Q: What chemical problem does this site pose for an antibody?

A: The target is a nucleotidyltransferase family protein from Megasphaera, and the site mixes charged and nonpolar surfaces. A helix carries several glutamates beside an arginine, while a nearby patch sets aspartates among hydrophobic side chains. A binder has to cover these surfaces while compensating the charged groups for the water they lose.

Q: Here is the target: MGIIMTVYSIYEEPVQRVKDVVLQHFKERDVRVYLFGSWARGEQKMSSDIDIAIDSRDDISYEITLLRERLEESTIPRHVDVVDMHHAGAALCRRIREEGVLWKE

And here is the starting antibody Fv: VH: QVQLVQSGAEVKKPGASVKVSCKASGYALANKAKHWVRQAPGQGLEWMGRIKHDGIDTKYAPRLQDRVTMTRDTSTSTVYMELSSLRSEDTAVYYCARLRQYLPNDYWGQGTTVTVSS VL: DVVMTQSPLSLPVTLGQPASISCKSSQSVLNKYGINYLHWFQQRPGQSPRRLIYKASDRDSGVPDRFSGSGSGTDFTLKISRVEAEDVGVYYCMQGKQFPRTFGQGTRLEIK

In silico complex, binder last:
Amino acid sequence: MGIIMTVYSIYEEPVQRVKDVVLQHFKERDVRVYLFGSWARGEQKMSSDIDIAIDSRDDISYEITLLRERLEESTIPRHVDVVDMHHAGAALCRRIREEGVLWKE
Amino acid sequence: QVQLVQSGAEVKKPGASVKVSCKASGYALANKAKHWVRQAPGQGLEWMGRIKHDGIDTKYAPRLQDRVTMTRDTSTSTVYMELSSLRSEDTAVYYCARLRQYLPNDYWGQGTTVTVSS
Amino acid sequence: DVVMTQSPLSLPVTLGQPASISCKSSQSVLNKYGINYLHWFQQRPGQSPRRLIYKASDRDSGVPDRFSGSGSGTDFTLKISRVEAEDVGVYYCMQGKQFPRTFGQGTRLEIK
């Protein structure tokens, strides 16, 4: 039982743990969450940073700051970049919407 | 009442070990990552390492990693730094700190003086 | 390791005059989405360090607005618009972009 769980989670564990933290953080909020960057394109190395984008109609800068701190305090052994699409440039936002992996709507 | 309180001063001989404790009180500090930073007399600050609440993914300064061990006791909200094979250049004030990168406020212990002399 | 280089190392200042401290990193501490992992600390004589500025330009609670931080990437500045007697101490920059965390050598600010 435990060996099977370990085998299935070895290679995806950091990304899945990021997903769990981010979705829990925004559980009660109407935001879209994307994975983007090298992990979304399948071009990642094992040491690659994990790139997350949050799309909200409202300005949730404080909630984004709290998420960054939560990820920093977590046991995830990867740096996670969190992009606030409310304040990001239009070109980056279009790329994320077109090429990102949607985690939450 | 939100504070980091460190163990008292230590005098050690070369080759011995020292273990410094840092007890956190207050919700802002309990079960949070702590950093250790030291300062030799008249010198600057040197980062030694960081321990997280669960003890996973502890980071050490490469210069010290063979001699430093950081541990914790969650039941007492206390973190520990142990430095072995002490040398005279390890004479310093040792600080524990709660450091955040995205939010205001840091917290530092009062410092623990460790003197290494023959 | 990211080497942090401060200048000047000694900074005598007349009361009421401005002060400026430079910090340069051997590698960029800016992430690709605009966060500078650069922090400034003050250590008054006989005291533990205290953070003044985080993320290059954000003041901590209770830090007077005469303190400001600026810069990006590899070049950073801490400014004090009007030095007061209580500002005497040593100032350190520190990078938080990668491990190990590293401090600058310190800048000793004194009233002349």

How do they meet?

A: All structures and binding outcomes here come from computation, not measurement. Numbering is sequential along each chain rather than by an antibody scheme. Antibody residues are marked heavy or light, and the others belong to the target.

CDR-H3 lies against the helix, with heavy R98 forming salt bridges to E69 and E73, heavy Y102 against R68, and heavy L103 against T65, L66 and E69. CDR-H2 meets the loop at S74 and T75, CDR-L1 covers the patch around D51 and D81, and light R101 pairs with E72. Each round is compared with the template, the best design so far.

Q: What does heavy A33K do in CDR-H1?

A: Predicted affinity is higher, and this variant becomes the template. Alanine offers only a backbone hydrogen bond to E73. Lysine keeps it and adds a salt bridge to E72, plausibly the source of the gain on this acidic helix. Meanwhile, heavy K32 settles against E73 and heavy H53 against T75, although heavy R98 loses its bridge to E69.

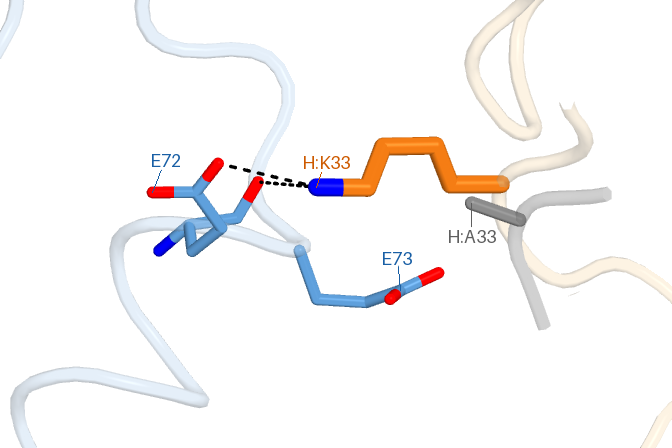
Heavy A33K beside E72 and E73, with the old side chain gray, the new one orange and target residues blue. Throughout, dashed lines are the polar contacts of just the one model drawn; the text follows the consensus of the predictions, so the two can differ.

Q: How does heavy Y102L fare in CDR-H3?

A: It is a far poorer predicted binder. In the template, tyrosine lies against R68, E69 and E72, with a backbone hydrogen bond to E69. With leucine the antibody docks differently: the residue touches L66, E69, R70 and E73, and its backbone bond moves to E73. The broad ring may help set the antibody's position along the helix.

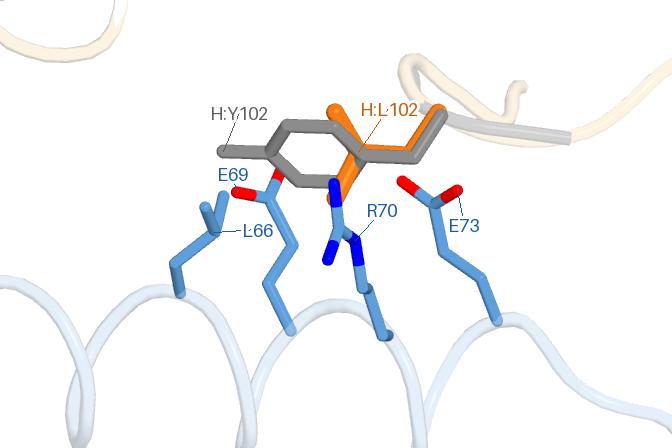
Heavy Y102L near L66, E69, R70 and E73, with the old binder laid onto the new pose.

Q: What about heavy R100Y + light Y33R, in CDR-H3 and CDR-L1?

A: Predicted binding is sharply reduced, and no reliable docking emerges. In the template, heavy R100 rests against E69, while light Y33 covers F36, D51, D81, V83 and L92 and hydrogen-bonds to D51. Removing a positive charge near the helix could hurt, as could putting one on a partly hydrophobic patch, but this round cannot separate the two.

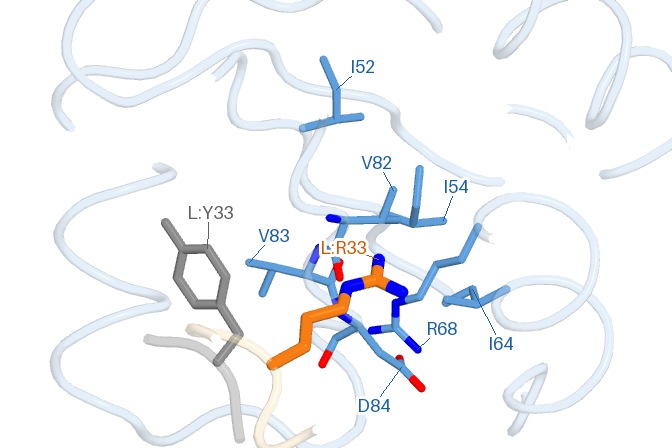
Light Y33R laid onto the earlier pose, with target residues including I52, R68, V83 and D84.

Q: And light K32N + light I35E, both in CDR-L1?

A: The pair underperforms in silico. Light 32 trades a salt bridge with D51 for a hydrogen bond to D81, and light N31 loses its own bond to D81. Light 35 replaces nonpolar contact with R68 by a salt bridge. Around E73, heavy K33 swaps its backbone bond for a salt bridge and heavy K32 loses contact. The new polar pairings apparently fail to repay the losses, though neither substitution can be singled out here.

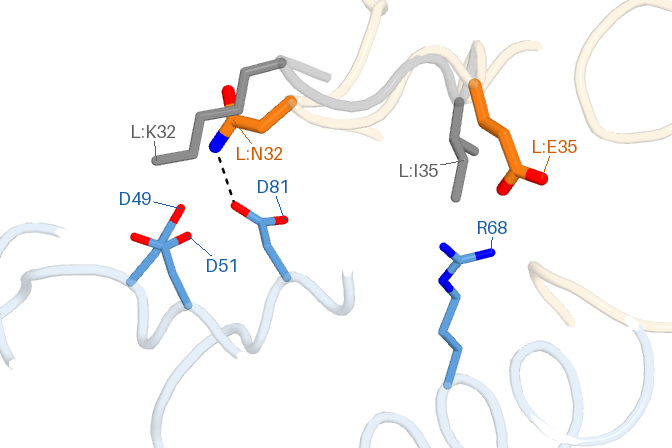
Light K32N + light I35E with D49, D51, R68 and D81.

Q: What happens with light Y37E, also in CDR-L1?

A: Predicted affinity is far lower, and the antibody cannot be placed with confidence. The tyrosine only grazes H79, so its target contacts do not explain the size of the drop. Its ring may support neighbouring loops, or an extra carboxylate may be unwelcome near this acidic surface.

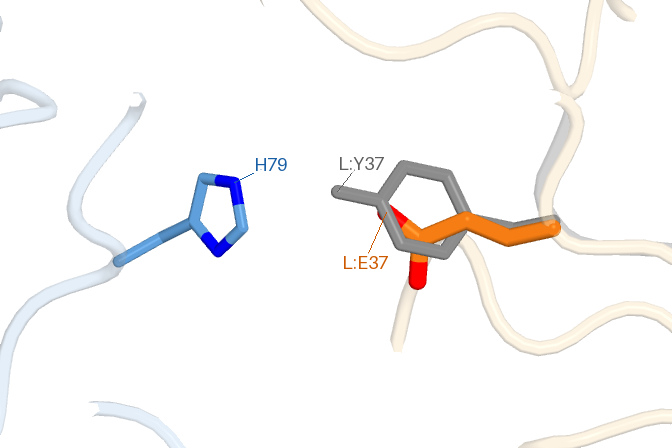
Light Y37E near H79, laid onto the earlier pose.

Q: How about heavy Y102Q in CDR-H3?

A: It underperforms by a wide margin in silico, leaving no dependable structure from which to read new contacts. Glutamine can form hydrogen bonds but lacks the flat face that tyrosine lays over R68, E69 and E72. Together with the leucine result, this suggests that neither polarity nor hydrophobicity alone replaces the ring.

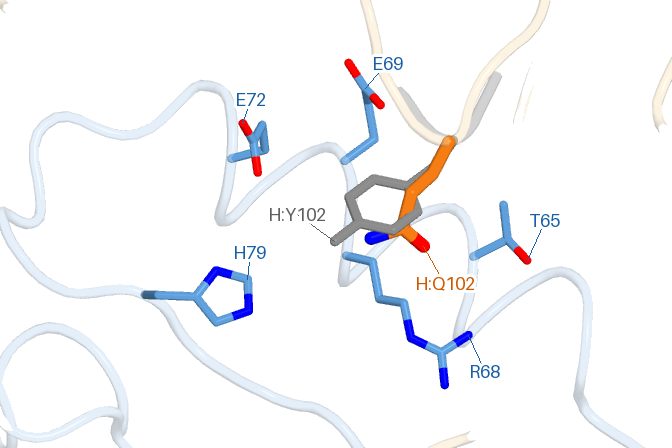
Heavy Y102Q laid onto the earlier pose, beside T65, R68, E69, E72 and H79.

Q: What does heavy L103Y do next door?

A: Predicted binding is greatly reduced. Leucine fits against T65, L66 and E69, whereas tyrosine keeps only L66 of these and reaches Y62 with a hydrogen bond. This stretch of helix seems to suit a compact aliphatic side chain better than a longer ring.

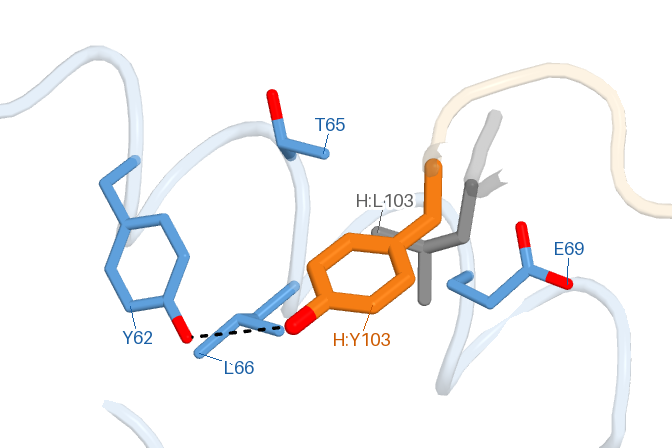
Heavy L103Y with Y62, T65, L66 and E69.

Q: Where does heavy H53P, in CDR-H2, come out?

A: It is a poorer predicted binder. Histidine leans on T75, while proline finds no consistent partner. The heavy K32 contact with E73 and the light R101 bridge to E72 also disappear. Proline restricts the backbone and has no amide hydrogen, so it may disturb more than its own position.

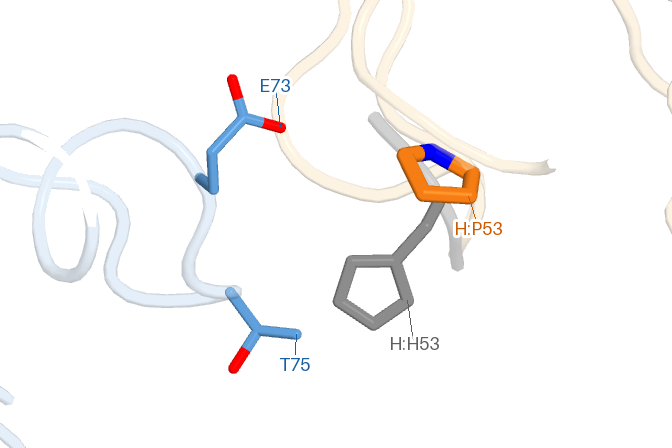
Heavy H53P with E73 and T75.

Q: And heavy K33H in CDR-H1?

A: Predicted affinity is lower, so lysine stays. Histidine touches and hydrogen-bonds to E73 but gives up the salt bridge to E72. Heavy R98 regains E69, while heavy K32 loses E73. Being shorter and mostly neutral, histidine probably cannot match lysine's combination of reach and charge.

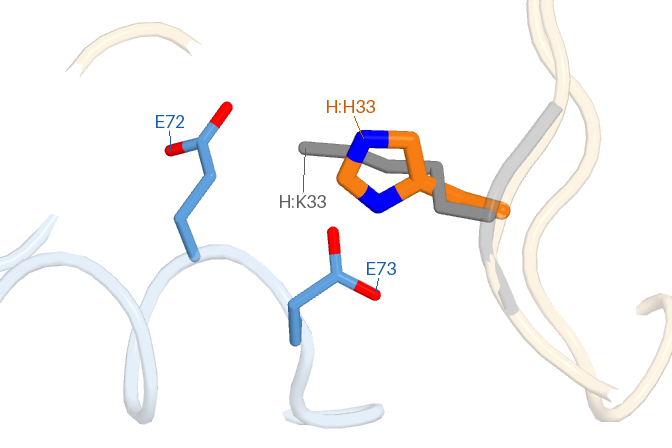
Heavy K33H beside E72 and E73.

Q: What comes of heavy D57T in CDR-H2?

A: It outperforms the template in silico and is carried forward. The position is peripheral, with aspartate just brushing P77 and threonine just brushing T75. Nearby, heavy K52 gains a hydrogen bond to the backbone of E72, and heavy H53 leaves T75. The benefit may come from that loop adjustment or from shedding a negative charge near an acidic target.

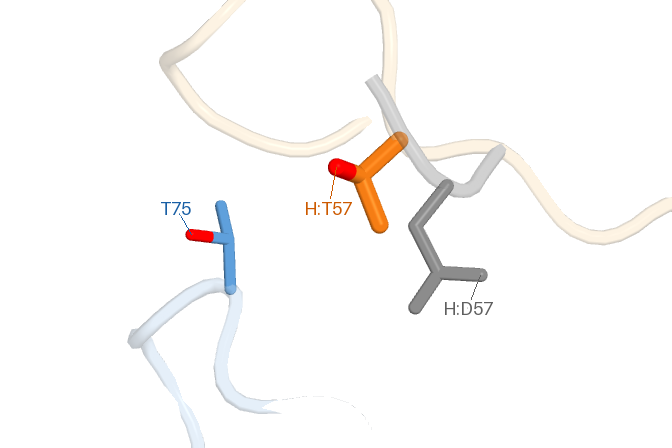
Heavy D57T near T75, with the old binder laid onto the new pose.

Q: How does light G96S fare in CDR-L3?

A: Predicted binding is essentially unchanged, and the template keeps glycine. Neither residue holds a contact with the target. Heavy Q101 gains a hydrogen bond to E72 and heavy K33 loses its packing against E73, with no evident net effect.

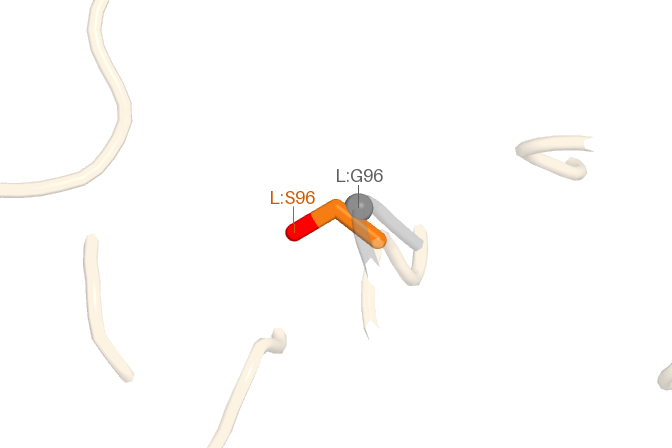
Light G96S, with no target residue close enough to draw.

Q: What about heavy D54L in CDR-H2?

A: This variant has lower predicted affinity. Aspartate sits against T75, but leucine makes no lasting contact, and heavy Y102 loses both its packing and its backbone bond to E69. Removing an acid is therefore no general recipe: this small polar residue may help shape its loop.

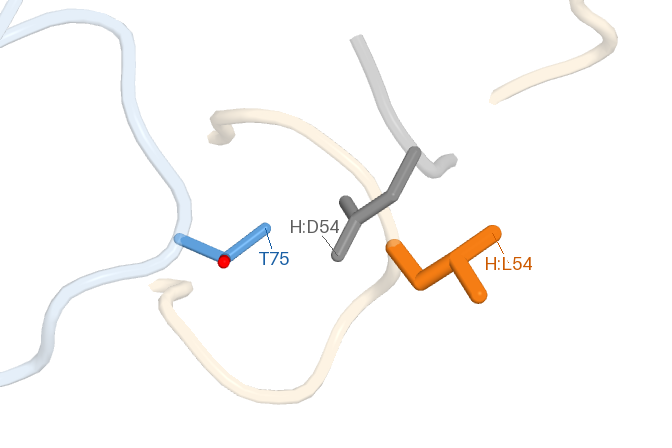
Heavy D54L with T75.

Q: And heavy T58I + light L30E, in CDR-H2 and CDR-L1?

A: Predicted binding is improved, and both substitutions enter the template. Neither position engages the target consistently before or after, and the one new contact is a backbone hydrogen bond from heavy L103 to E69. An indirect effect on loop placement is possible, but the contacts show neither how it would arise nor which substitution matters.

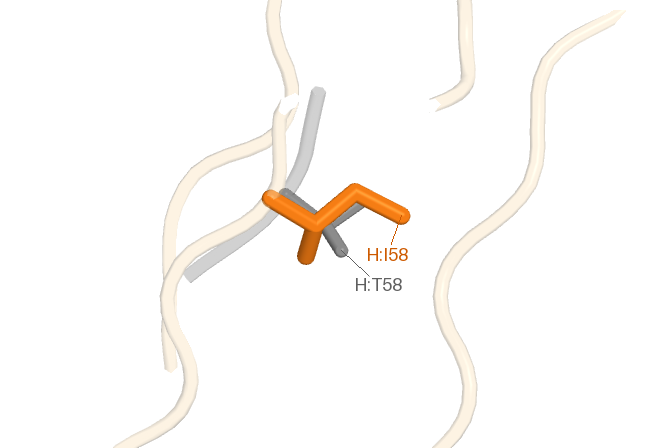
Heavy T58I, with no target residue close enough to draw.

Q: What happens with light Y33F + light R101S, in CDR-L1 and CDR-L3?

A: The variant roughly ties in silico, so the template stands. Phenylalanine still covers F36, D51, D81, V83 and L92, without the hydrogen bond to D51, and serine drops the salt bridge to E72. Heavy H53 returns to T75, while heavy K33 packing on E73 and the heavy L103 backbone bond are lost. The hydroxyl and this arginine both seem dispensable, unless their effects offset each other.

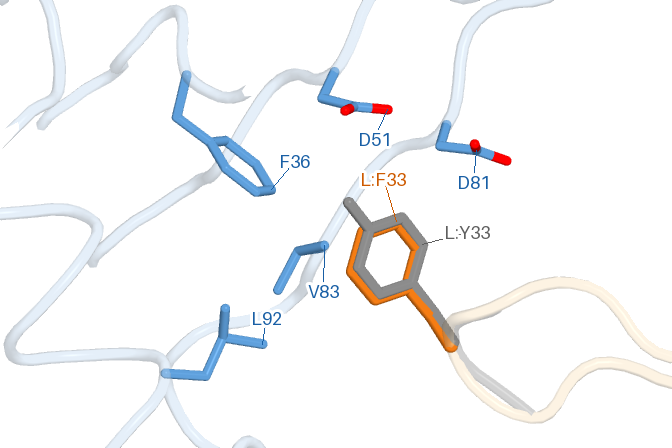
Light Y33F among F36, D51, D81, V83 and L92.

Q: How does heavy R98H do in CDR-H3?

A: Predicted affinity is about the same, and arginine is retained. Its salt bridge to E73 dwindles to a glancing contact with histidine. However, heavy K33 shifts its bridging from E72 to E69 and E73, and heavy K52 comes against T75. The lysine at heavy 33 may be covering for the missing charge.

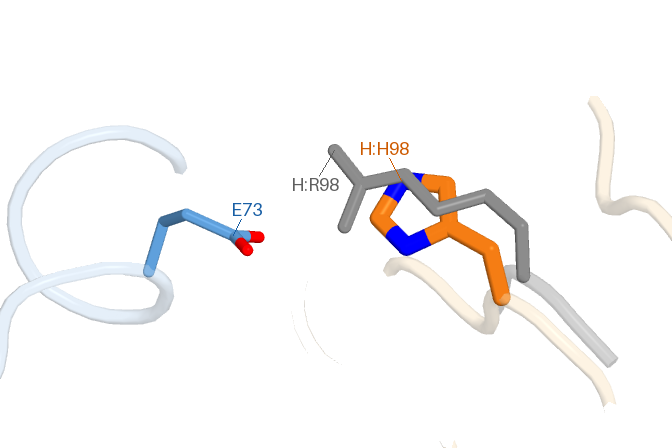
Heavy R98H beside E73.

Q: What does light I35E do alone in CDR-L1?

A: It makes a poorer predicted binder. Glutamate again replaces isoleucine's packing against R68 with a salt bridge, but R68 now lies close to the similarly charged light K55. Heavy Y102 gains contact with E72, while the light R101 bridge to E72 and the heavy L103 backbone bond to E69 are lost. An exposed ion pair may be worth less here than nonpolar contact with the arginine.

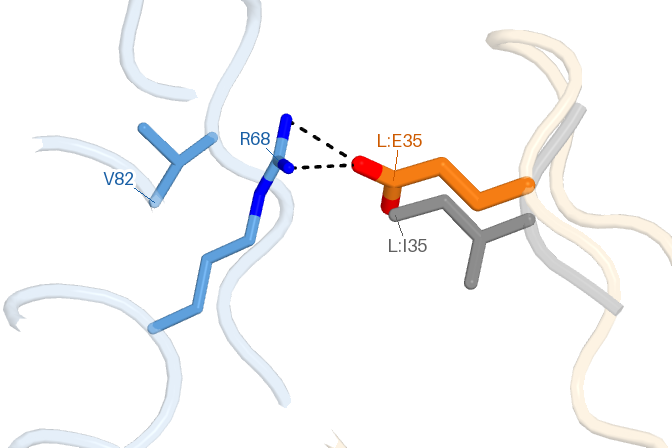
Light I35E with R68 and V82.

Q: Which design is best overall?

A: The template carrying heavy A33K + heavy D57T + heavy T58I + light L30E. It is a far better predicted binder than the start, and its interface is modelled with confidence.

Its sequence is: VH: QVQLVQSGAEVKKPGASVKVSCKASGYALANKKKHWVRQAPGQGLEWMGRIKHDGITIKYAPRLQDRVTMTRDTSTSTVYMELSSLRSEDTAVYYCARLRQYLPNDYWGQGTTVTVSS VL: DVVMTQSPLSLPVTLGQPASISCKSSQSVENKYGINYLHWFQQRPGQSPRRLIYKASDRDSGVPDRFSGSGSGTDFTLKISRVEAEDVGVYYCMQGKQFPRTFGQGTRLEIK

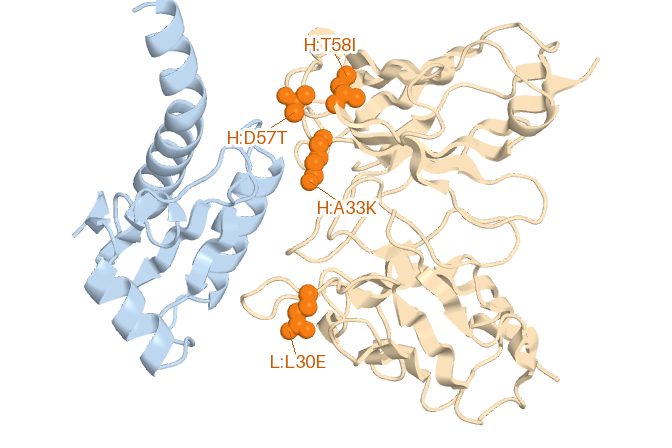
The whole final complex, with the target pale blue, the binder pale orange and side chains that differ from the start as orange spheres.

Q: What does this target want from a binder?

A: The predictions favor close packing on the helix, supported by positive charge. CDR-H3 does best with tyrosine at heavy 102, against R68 and E69, and leucine at heavy 103, against T65, L66 and E69. Lysine at heavy 33 reaches the glutamates and is preferred to alanine or histidine, whereas the arginines at heavy 98 and light 101 appear more replaceable. In CDR-H2, aspartate is favored at heavy 54 and threonine at heavy 57.

On the light chain, the predictions favor keeping tyrosine at 37, isoleucine at 35 and probably an aromatic ring at 33, though that position changes only in paired substitutions. They argue against proline at heavy 53, leucine at heavy 54, glutamate at light 35 or 37, and giving up a good nonpolar fit merely to add a hydrogen bond or salt bridge.